Engineer: The target is a bacterial N-acetyltransferase of the GNAT family, and the binder is a nanobody of 115 residues.

Target sequence: MVENFQSLSAFERDMAEHGYEYWFVMADGEDGQPQVVGYTGGHEEPETNRFFISKIYLLAQHRGRGFARQVVEFYDRLCRERGLGAMYLTVNKHNELGVRAYKGTGFAVIDAVETDIGEGFIMDDYVMERPAGLRA

Starting nanobody: QVQLQESGGGLVQAGGSLRLSCAVSGINFRLLDLYWYRQAPGKQRELVAIILNAGITYYADSAKGRFTISRDNTKNTVYLQMDNLKPEDTAVYYCNALLKDFEYWGQGTQVTVSS

Predicted complex (target, then binder):
């Protein structure tokens, strides 16, 4: 089936502490059975009426197959269904491919942050935001 | 300076058990998503198990019911308990850690299961 290149088959939800929600991202394998191709998650931010996406990760062998856009589309549906006005994430400013990919799905850079995460490690990120229902 | 060091591999009889460990240093362990992968000779590297920083786990079909991934945030260590081992579990097992778009790999530990 051509859908293995074009379509995700399921988002299997799991709940965690502090309002975090995670989904294992599924596509059909060669045998027609679902397999995990990645995971995503985050939490609602009521103060700004947005969804913070804390993780988007595709397993290495499944990258470059259009799945990242489908994850963004999933969040667009989630935001619209829950009445959230936007989604946002952070991405390392030196990850030029990632920044371009997010821009291609309707995210824009709205801020830059540095975060000390311990062990001498500083994360230097753009904050990128996408309105829900873009081009509505 | 991020280091992932696997240990606990070795030779074991079919039906036996092994516990793999991966000690992580040089990065905030509590923030990591952690993985075990394996690669048998002549085969592609395959996912075995995932444990997110939030504690949520996933297992590949080949591991379900026999393997358990766990983490100890006080020891900065991720574990893979492997029970009821079979010859087809023979592989090099790799620890892998992810923090956003930063990804780190260990050097691997050999597991050999004899019949």
């Amino acid at each position: 089936m051509v859908e293995n290149f074009q379509s995700l088959s399921a988002f299997e939800r799991d709940m965690a502490e502090h309002g975090y929600e995670y989904w294992f991202v599924m596509a059909d394998g060669e045998d027609g059975q679902p397999q995990v191709v990645g995971y995503t998650g985050g939490h609602e931010e009521p103060e700004t009426n947005r969804f913070f996406i804390s993780k988007i990760y595709l397993l290495a062998q499944h990258r470059g197959r259009g799945f990242a856009r489908q994850v963004v589309e999933f969040y667009d549906r989630l935001c619209r269904e829950r009445g959230l006005g936007a989604m946002y994430l952070t991405v390392n400013k030196h990850n030029e491919l990632g920044v371009r990919a997010y821009k291609g799905t309707g995210f824009a850079v709205i801020d830059a942050v540095e975060t000390d995460i311990g062990e001498g490690f500083i994360m230097d990120d753009y904050v990128m935001e996408r309105p829900a229902g873009l081009r509505a | 300076q991020v280091q992932l060091q696997e240990s606990g591999g070795g030779l074991v009889q079919a039906g036996g058990s092994l516990r793999l460990s991966c000690a992580v240093s040089g990065i905030n362990f509590r923030l990591l998503d952690l993985y075990w992968y394996r690669q048998a000779p002549g085969k592609q590297r395959e996912l075995v198990a995932i444990i997110l920083n939030a504690g949520i786990t996933y297992y590949a079909d080949s591991a379900k019911g026999r393997f358990t991934i766990s983490r100890d945030n006080t020891k900065n260590t991720v574990y893979l308990q492997m029970d009821n081992l079979k010859p087809e579990d023979t592989a090099v097992y790799y620890c892998n850690a992810l923090l956003k778009d930063f990804e780190y790999w260990g050097q691997g530990t050999q597991v050999t299961v004899s019949s």

Where does the nanobody sit?

Analyst: Mostly on strands, which present the target's aromatic Y22, F24, Y39, Y57 and F121 alongside its charged K55 and D125. All structures and outcomes here come from computation, with nothing measured. Numbering runs sequentially along each chain, without an antibody scheme. Substitutions are always in the nanobody, and each mutant is built on and compared with the best design so far.

Engineer: What does F102Y in CDR3 do?

Analyst: Predicted affinity is higher, and the substitution is kept. Phenylalanine touches only the target's F121. Tyrosine retains that, packs against N92, M123 and D125, and hydrogen-bonds to D125 and the backbone of D124. The added hydroxyl probably suits this partly polar patch.

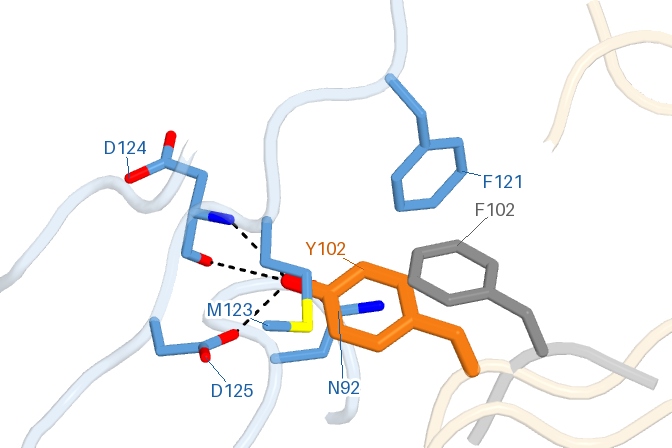
F102Y near target N92, F121, M123, D124 and D125, with the old side chain gray, the new one orange and target residues blue. Dashes in these pictures mark polar contacts in a single prediction; the description keeps to bonds found in a majority of the models.

Engineer: And L98V, in the same loop?

Analyst: It is predicted to be neutral, so leucine stays. Either side chain rests against the target's Y57, though the mutant loses the contact between binder L99 and target I117.

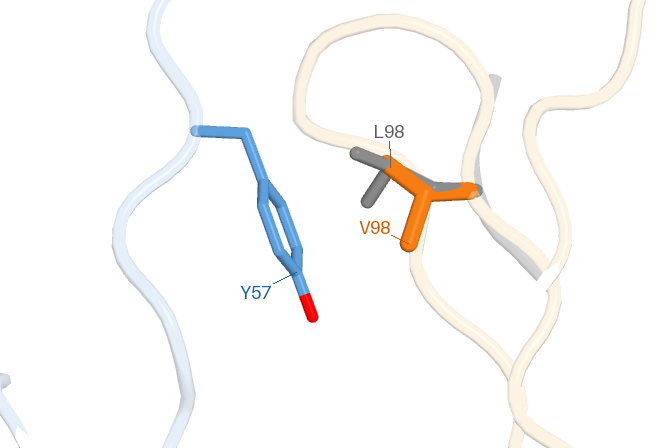
L98V beside target Y57.

Engineer: How does D101G fare?

Analyst: It is predicted to be strongly deleterious. The aspartate packs against target V91 and N92 and hydrogen-bonds to N95 and the N92 backbone, while glycine holds no steady contact. Those interactions seem to outweigh any repulsion from the target's nearby D125.

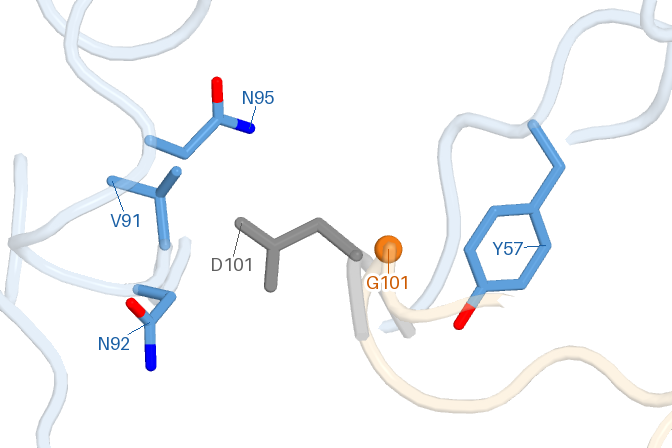
D101G with target Y57, V91, N92 and N95.

Engineer: What about L52M in CDR2?

Analyst: That is computed to be favorable and joins the best design so far. Leucine reaches the target's Y39, whereas the longer, flexible methionine reaches F24 too, plausibly fitting these rings better. Binder N53 also gains a hydrogen bond to target K55.

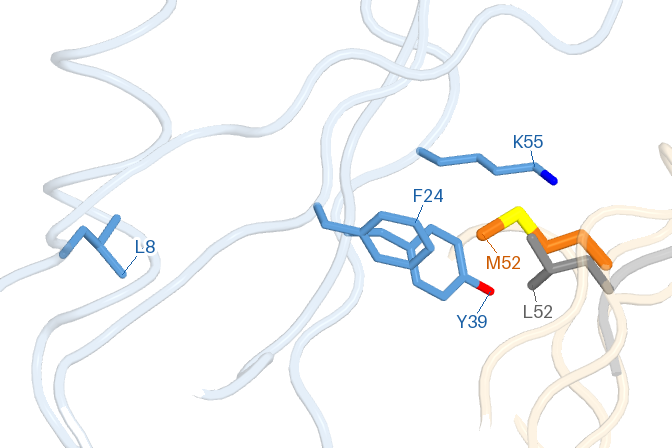
L52M among target L8, F24, Y39 and K55.

Engineer: Suppose R30S, M52L and Y102F come together.

Analyst: The mutant scores far below the best design so far. Position 30 has no stable contact either way. Leucine 52 trades target F24 for Y22, and phenylalanine 102 loses the hydrogen bonds to target D124 and D125. Undoing both earlier gains probably explains the drop.

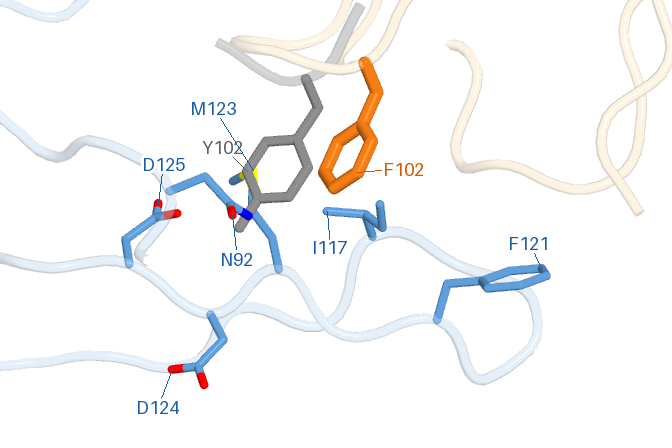
Y102F with target N92, F121, M123, D124 and D125.

Engineer: What happens with Y58Q and L99F?

Analyst: Predicted affinity is much lower. Binder Y58 lies against target F24 and V36, but glutamine keeps only F24. Position 99 touches target I117 and M123 with either residue. The lost ring at 58 is the likelier cause, though the pair cannot establish that.

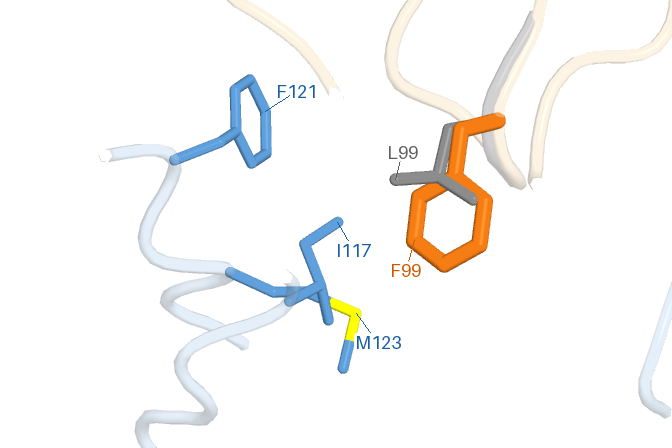
L99F near target I117, F121 and M123.

Engineer: And Y35R with D101N?

Analyst: Together they are predicted to be severely damaging. Binder Y35 hydrogen-bonds to target Y39 and packs against it and Y57, whereas arginine only grazes Y39 and L59. Asparagine 101 merely brushes the target's V91, N92 and N95, without the aspartate's hydrogen bonds. Either loss could be responsible.

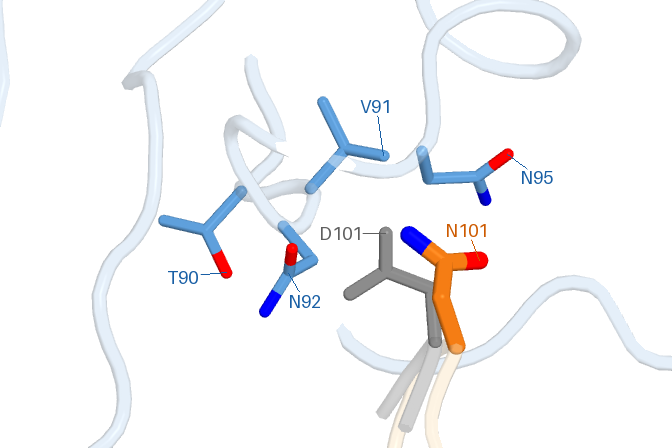
D101N beside target T90, V91, N92 and N95.

Engineer: How about G26S and D33R in CDR1?

Analyst: The pair is computed to be highly unfavorable, and no reliable binding arrangement emerges. Binder G26 hardly meets the target, but D33 forms a salt bridge with target K55 and a hydrogen bond with Y39. Arginine would put a positive charge beside that lysine, a plausible cause.

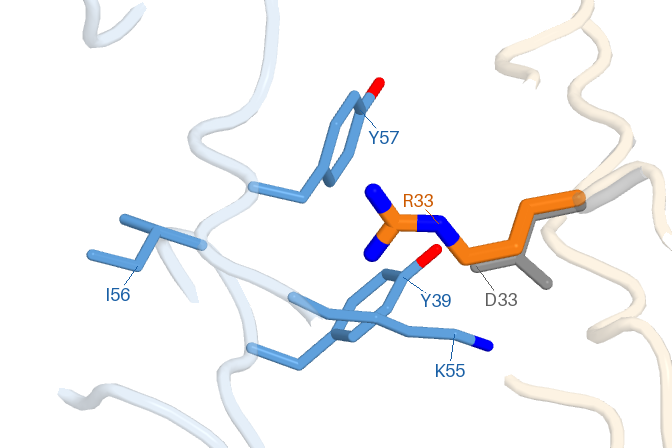
D33R, laid onto the earlier design's pose, with target Y39, K55, I56 and Y57.

Engineer: What does Y58N do alone?

Analyst: Predicted affinity is lower. Asparagine still touches target F24 but loses V36, and binder I50 and N53 lose their contacts with target Y39 and K55. A small amide apparently covers this hydrophobic patch less well than a ring.

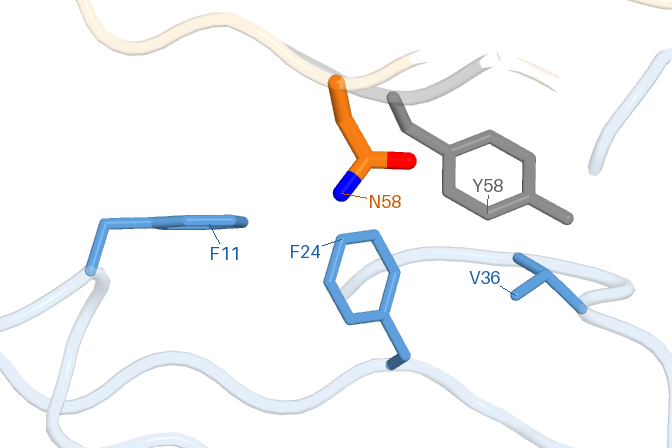
Y58N near target F11, F24 and V36.

Engineer: Take N53D with K100Y.

Analyst: This combination is predicted to be beneficial and is carried forward. Aspartate 53 turns a hydrogen bond to target K55 into a salt bridge. Position 100 gives up the lysine's bonds to target T90 and D125, while tyrosine packs against S54 and M123 and its backbone hydrogen-bonds to Y57. Either substitution might supply the gain.

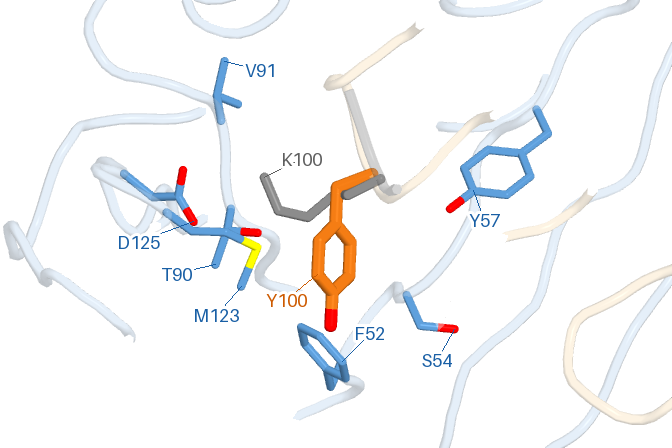
K100Y among target S54, Y57, T90, M123 and D125.

Engineer: What comes of D33L?

Analyst: It scores far below the best design so far, and its placement on the target is uncertain. Leucine is near aspartate in size, but can neither pair with target K55 nor hydrogen-bond to Y39, which suggests that filling the space is not enough.

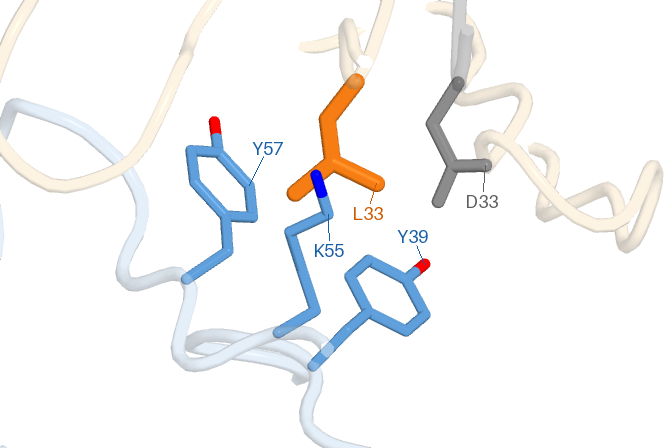
D33L with target Y39, K55 and Y57.

Engineer: And I56K, Y58N and Y104F together?

Analyst: They are predicted to be very deleterious. Lysine 56 exchanges packing on target F11 for a salt bridge with D14, asparagine 58 again loses target V36, and position 104 keeps target F121. Binder D33 and Y35 also lose their hydrogen bonds to target Y39. The new charge pair does not rescue a mutant that includes the already unfavorable Y58N.

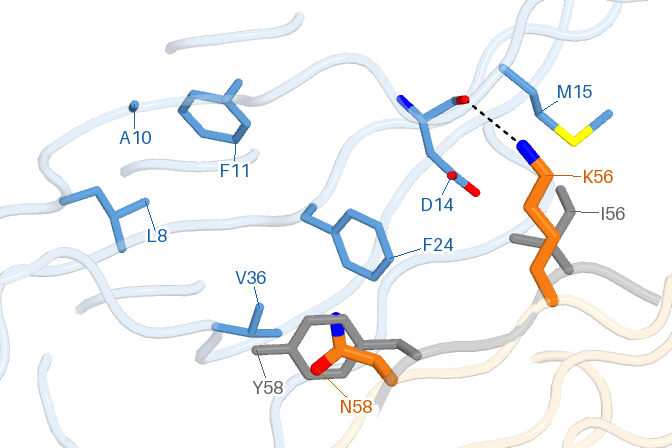
I56K and Y58N near target F11, D14, F24 and V36.

Engineer: What about D33M?

Analyst: Predicted affinity is far lower, with no dependable pose. Methionine is flexible, but like leucine it cannot replace the aspartate's bonds to target K55 and Y39. Every replacement tried here fits a need for the carboxylate.

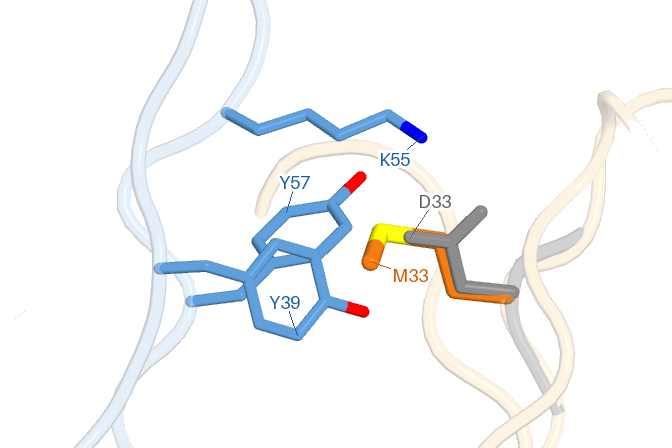
D33M, laid onto the earlier design's pose, with target Y39, K55 and Y57.

Engineer: How do Y35L, D53N and L98N fare?

Analyst: The trio is predicted to be advantageous and becomes the best design so far. Leucine 35 leaves target Y39 and packs against Y57. Asparagine 98 takes over hydrogen bonding to Y39 while still touching Y57, so the two positions appear to swap roles. Position 53 returns to a hydrogen bond with target K55, suggesting its salt bridge is dispensable. No single substitution can be credited.

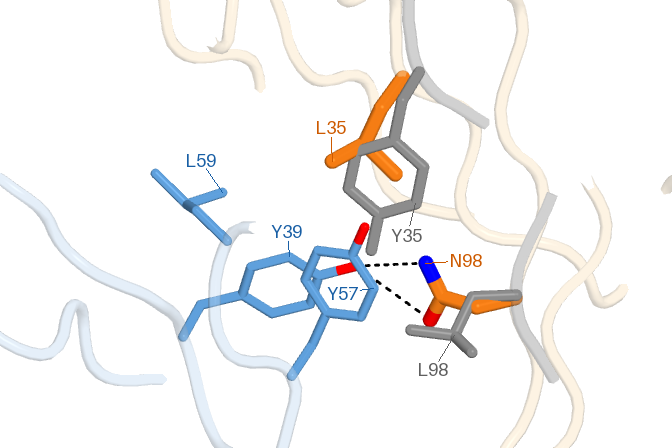
Y35L and L98N beside target Y39, Y57 and L59.

Engineer: What follows from I27T, N96P and Y100I?

Analyst: The mutant is computed to be strongly unfavorable. Threonine 27 loosens the contact with target F121, proline 96 loses the hydrogen bond to target Y57, and isoleucine 100 fails to replace the tyrosine's packing on target F52, S54 and M123. Proline may also distort CDR3, but these effects cannot be separated.

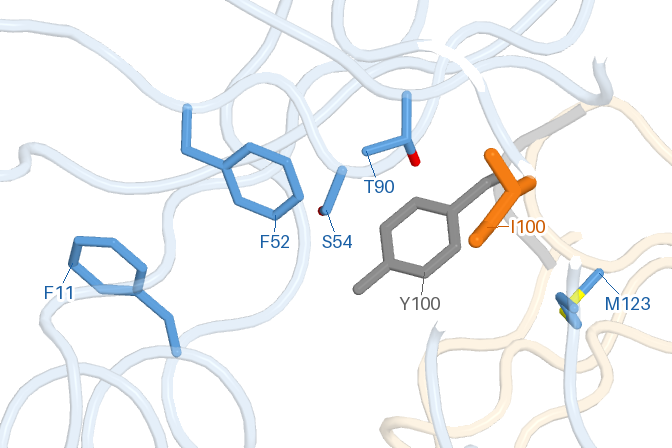
Y100I with target F52, S54, T90 and M123.

Engineer: And L31G, Y58H and Y100Q?

Analyst: They are predicted to be tolerated, without a clear gain, and are not kept. Glycine 31 loses target I117, while histidine 58 preserves both target F24 and V36, as a ring might. Glutamine 100 hydrogen-bonds to target T90 and D125 and still touches M123. Gains and losses may be cancelling.

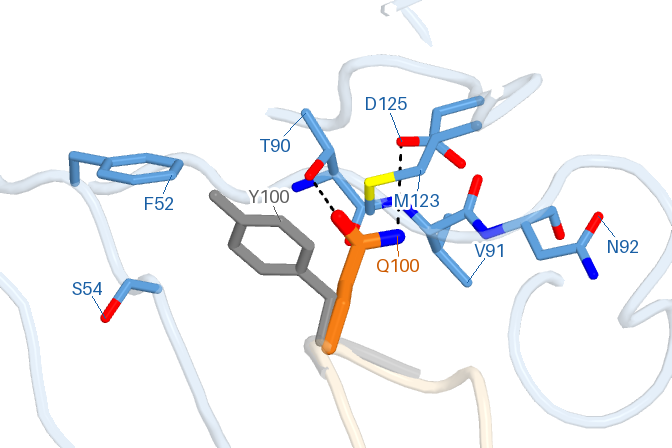
Y100Q among target F52, S54, T90, M123 and D125.

Engineer: What does L99F do alone?

Analyst: It is predicted to be neutral, and leucine stays. Phenylalanine packs against target I117 and M123, which leucine now only skims, but binder Y102 loses its packing on target D125. This hints that Y58Q drove the earlier pair's drop, although the surrounding design has changed.

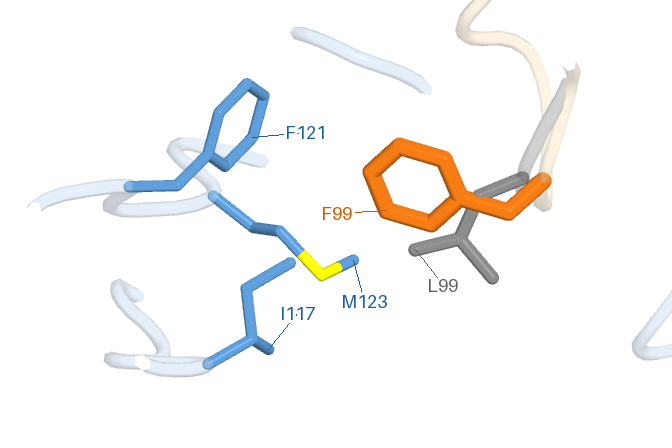
L99F beside target I117, F121 and M123.

Engineer: Which design comes out best overall?

Analyst: The one carrying Y35L, L52M, L98N, K100Y and F102Y. Its predicted affinity is far higher than the starting nanobody's, and its interface is modelled with confidence.

Final nanobody: QVQLQESGGGLVQAGGSLRLSCAVSGINFRLLDLLWYRQAPGKQRELVAIIMNAGITYYADSAKGRFTISRDNTKNTVYLQMDNLKPEDTAVYYCNANLYDYEYWGQGTQVTVSS

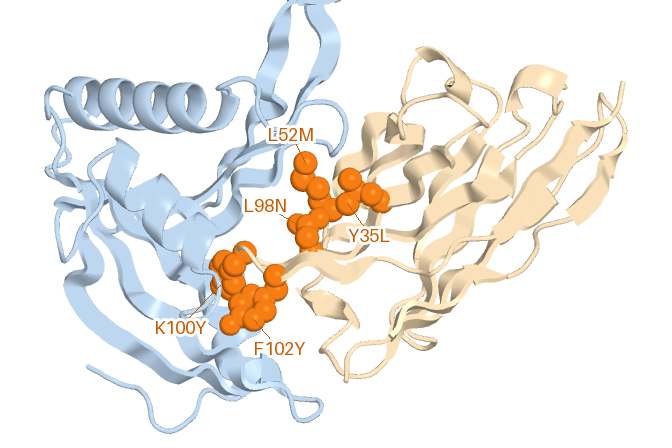
The whole final complex, with the target pale blue, the binder pale orange and side chains that differ from the start as orange spheres.

Engineer: So what does this target want from a binder?

Analyst: The predictions favor polar anchors surrounded by packing. Binder position 33 wants aspartate facing target K55 and Y39, 101 wants aspartate against target N92 and N95, and 102 wants tyrosine reaching target D124 and D125. Methionine at 52 and a ring at 58 suit the hydrophobic patch around target F24. Leucine 35 with asparagine 98 serves target Y57 and Y39, though that support comes from a combined mutant. Position 100 appears to accept aromatic packing or a long polar side chain, and 99 takes leucine or phenylalanine.

The predictions argue against hydrophobic or positive residues at 33, glycine at 101, amides at 58 and removing the hydroxyl at 102. Arginine at 35 and proline at 96 are also suspect, though each appears only alongside other substitutions.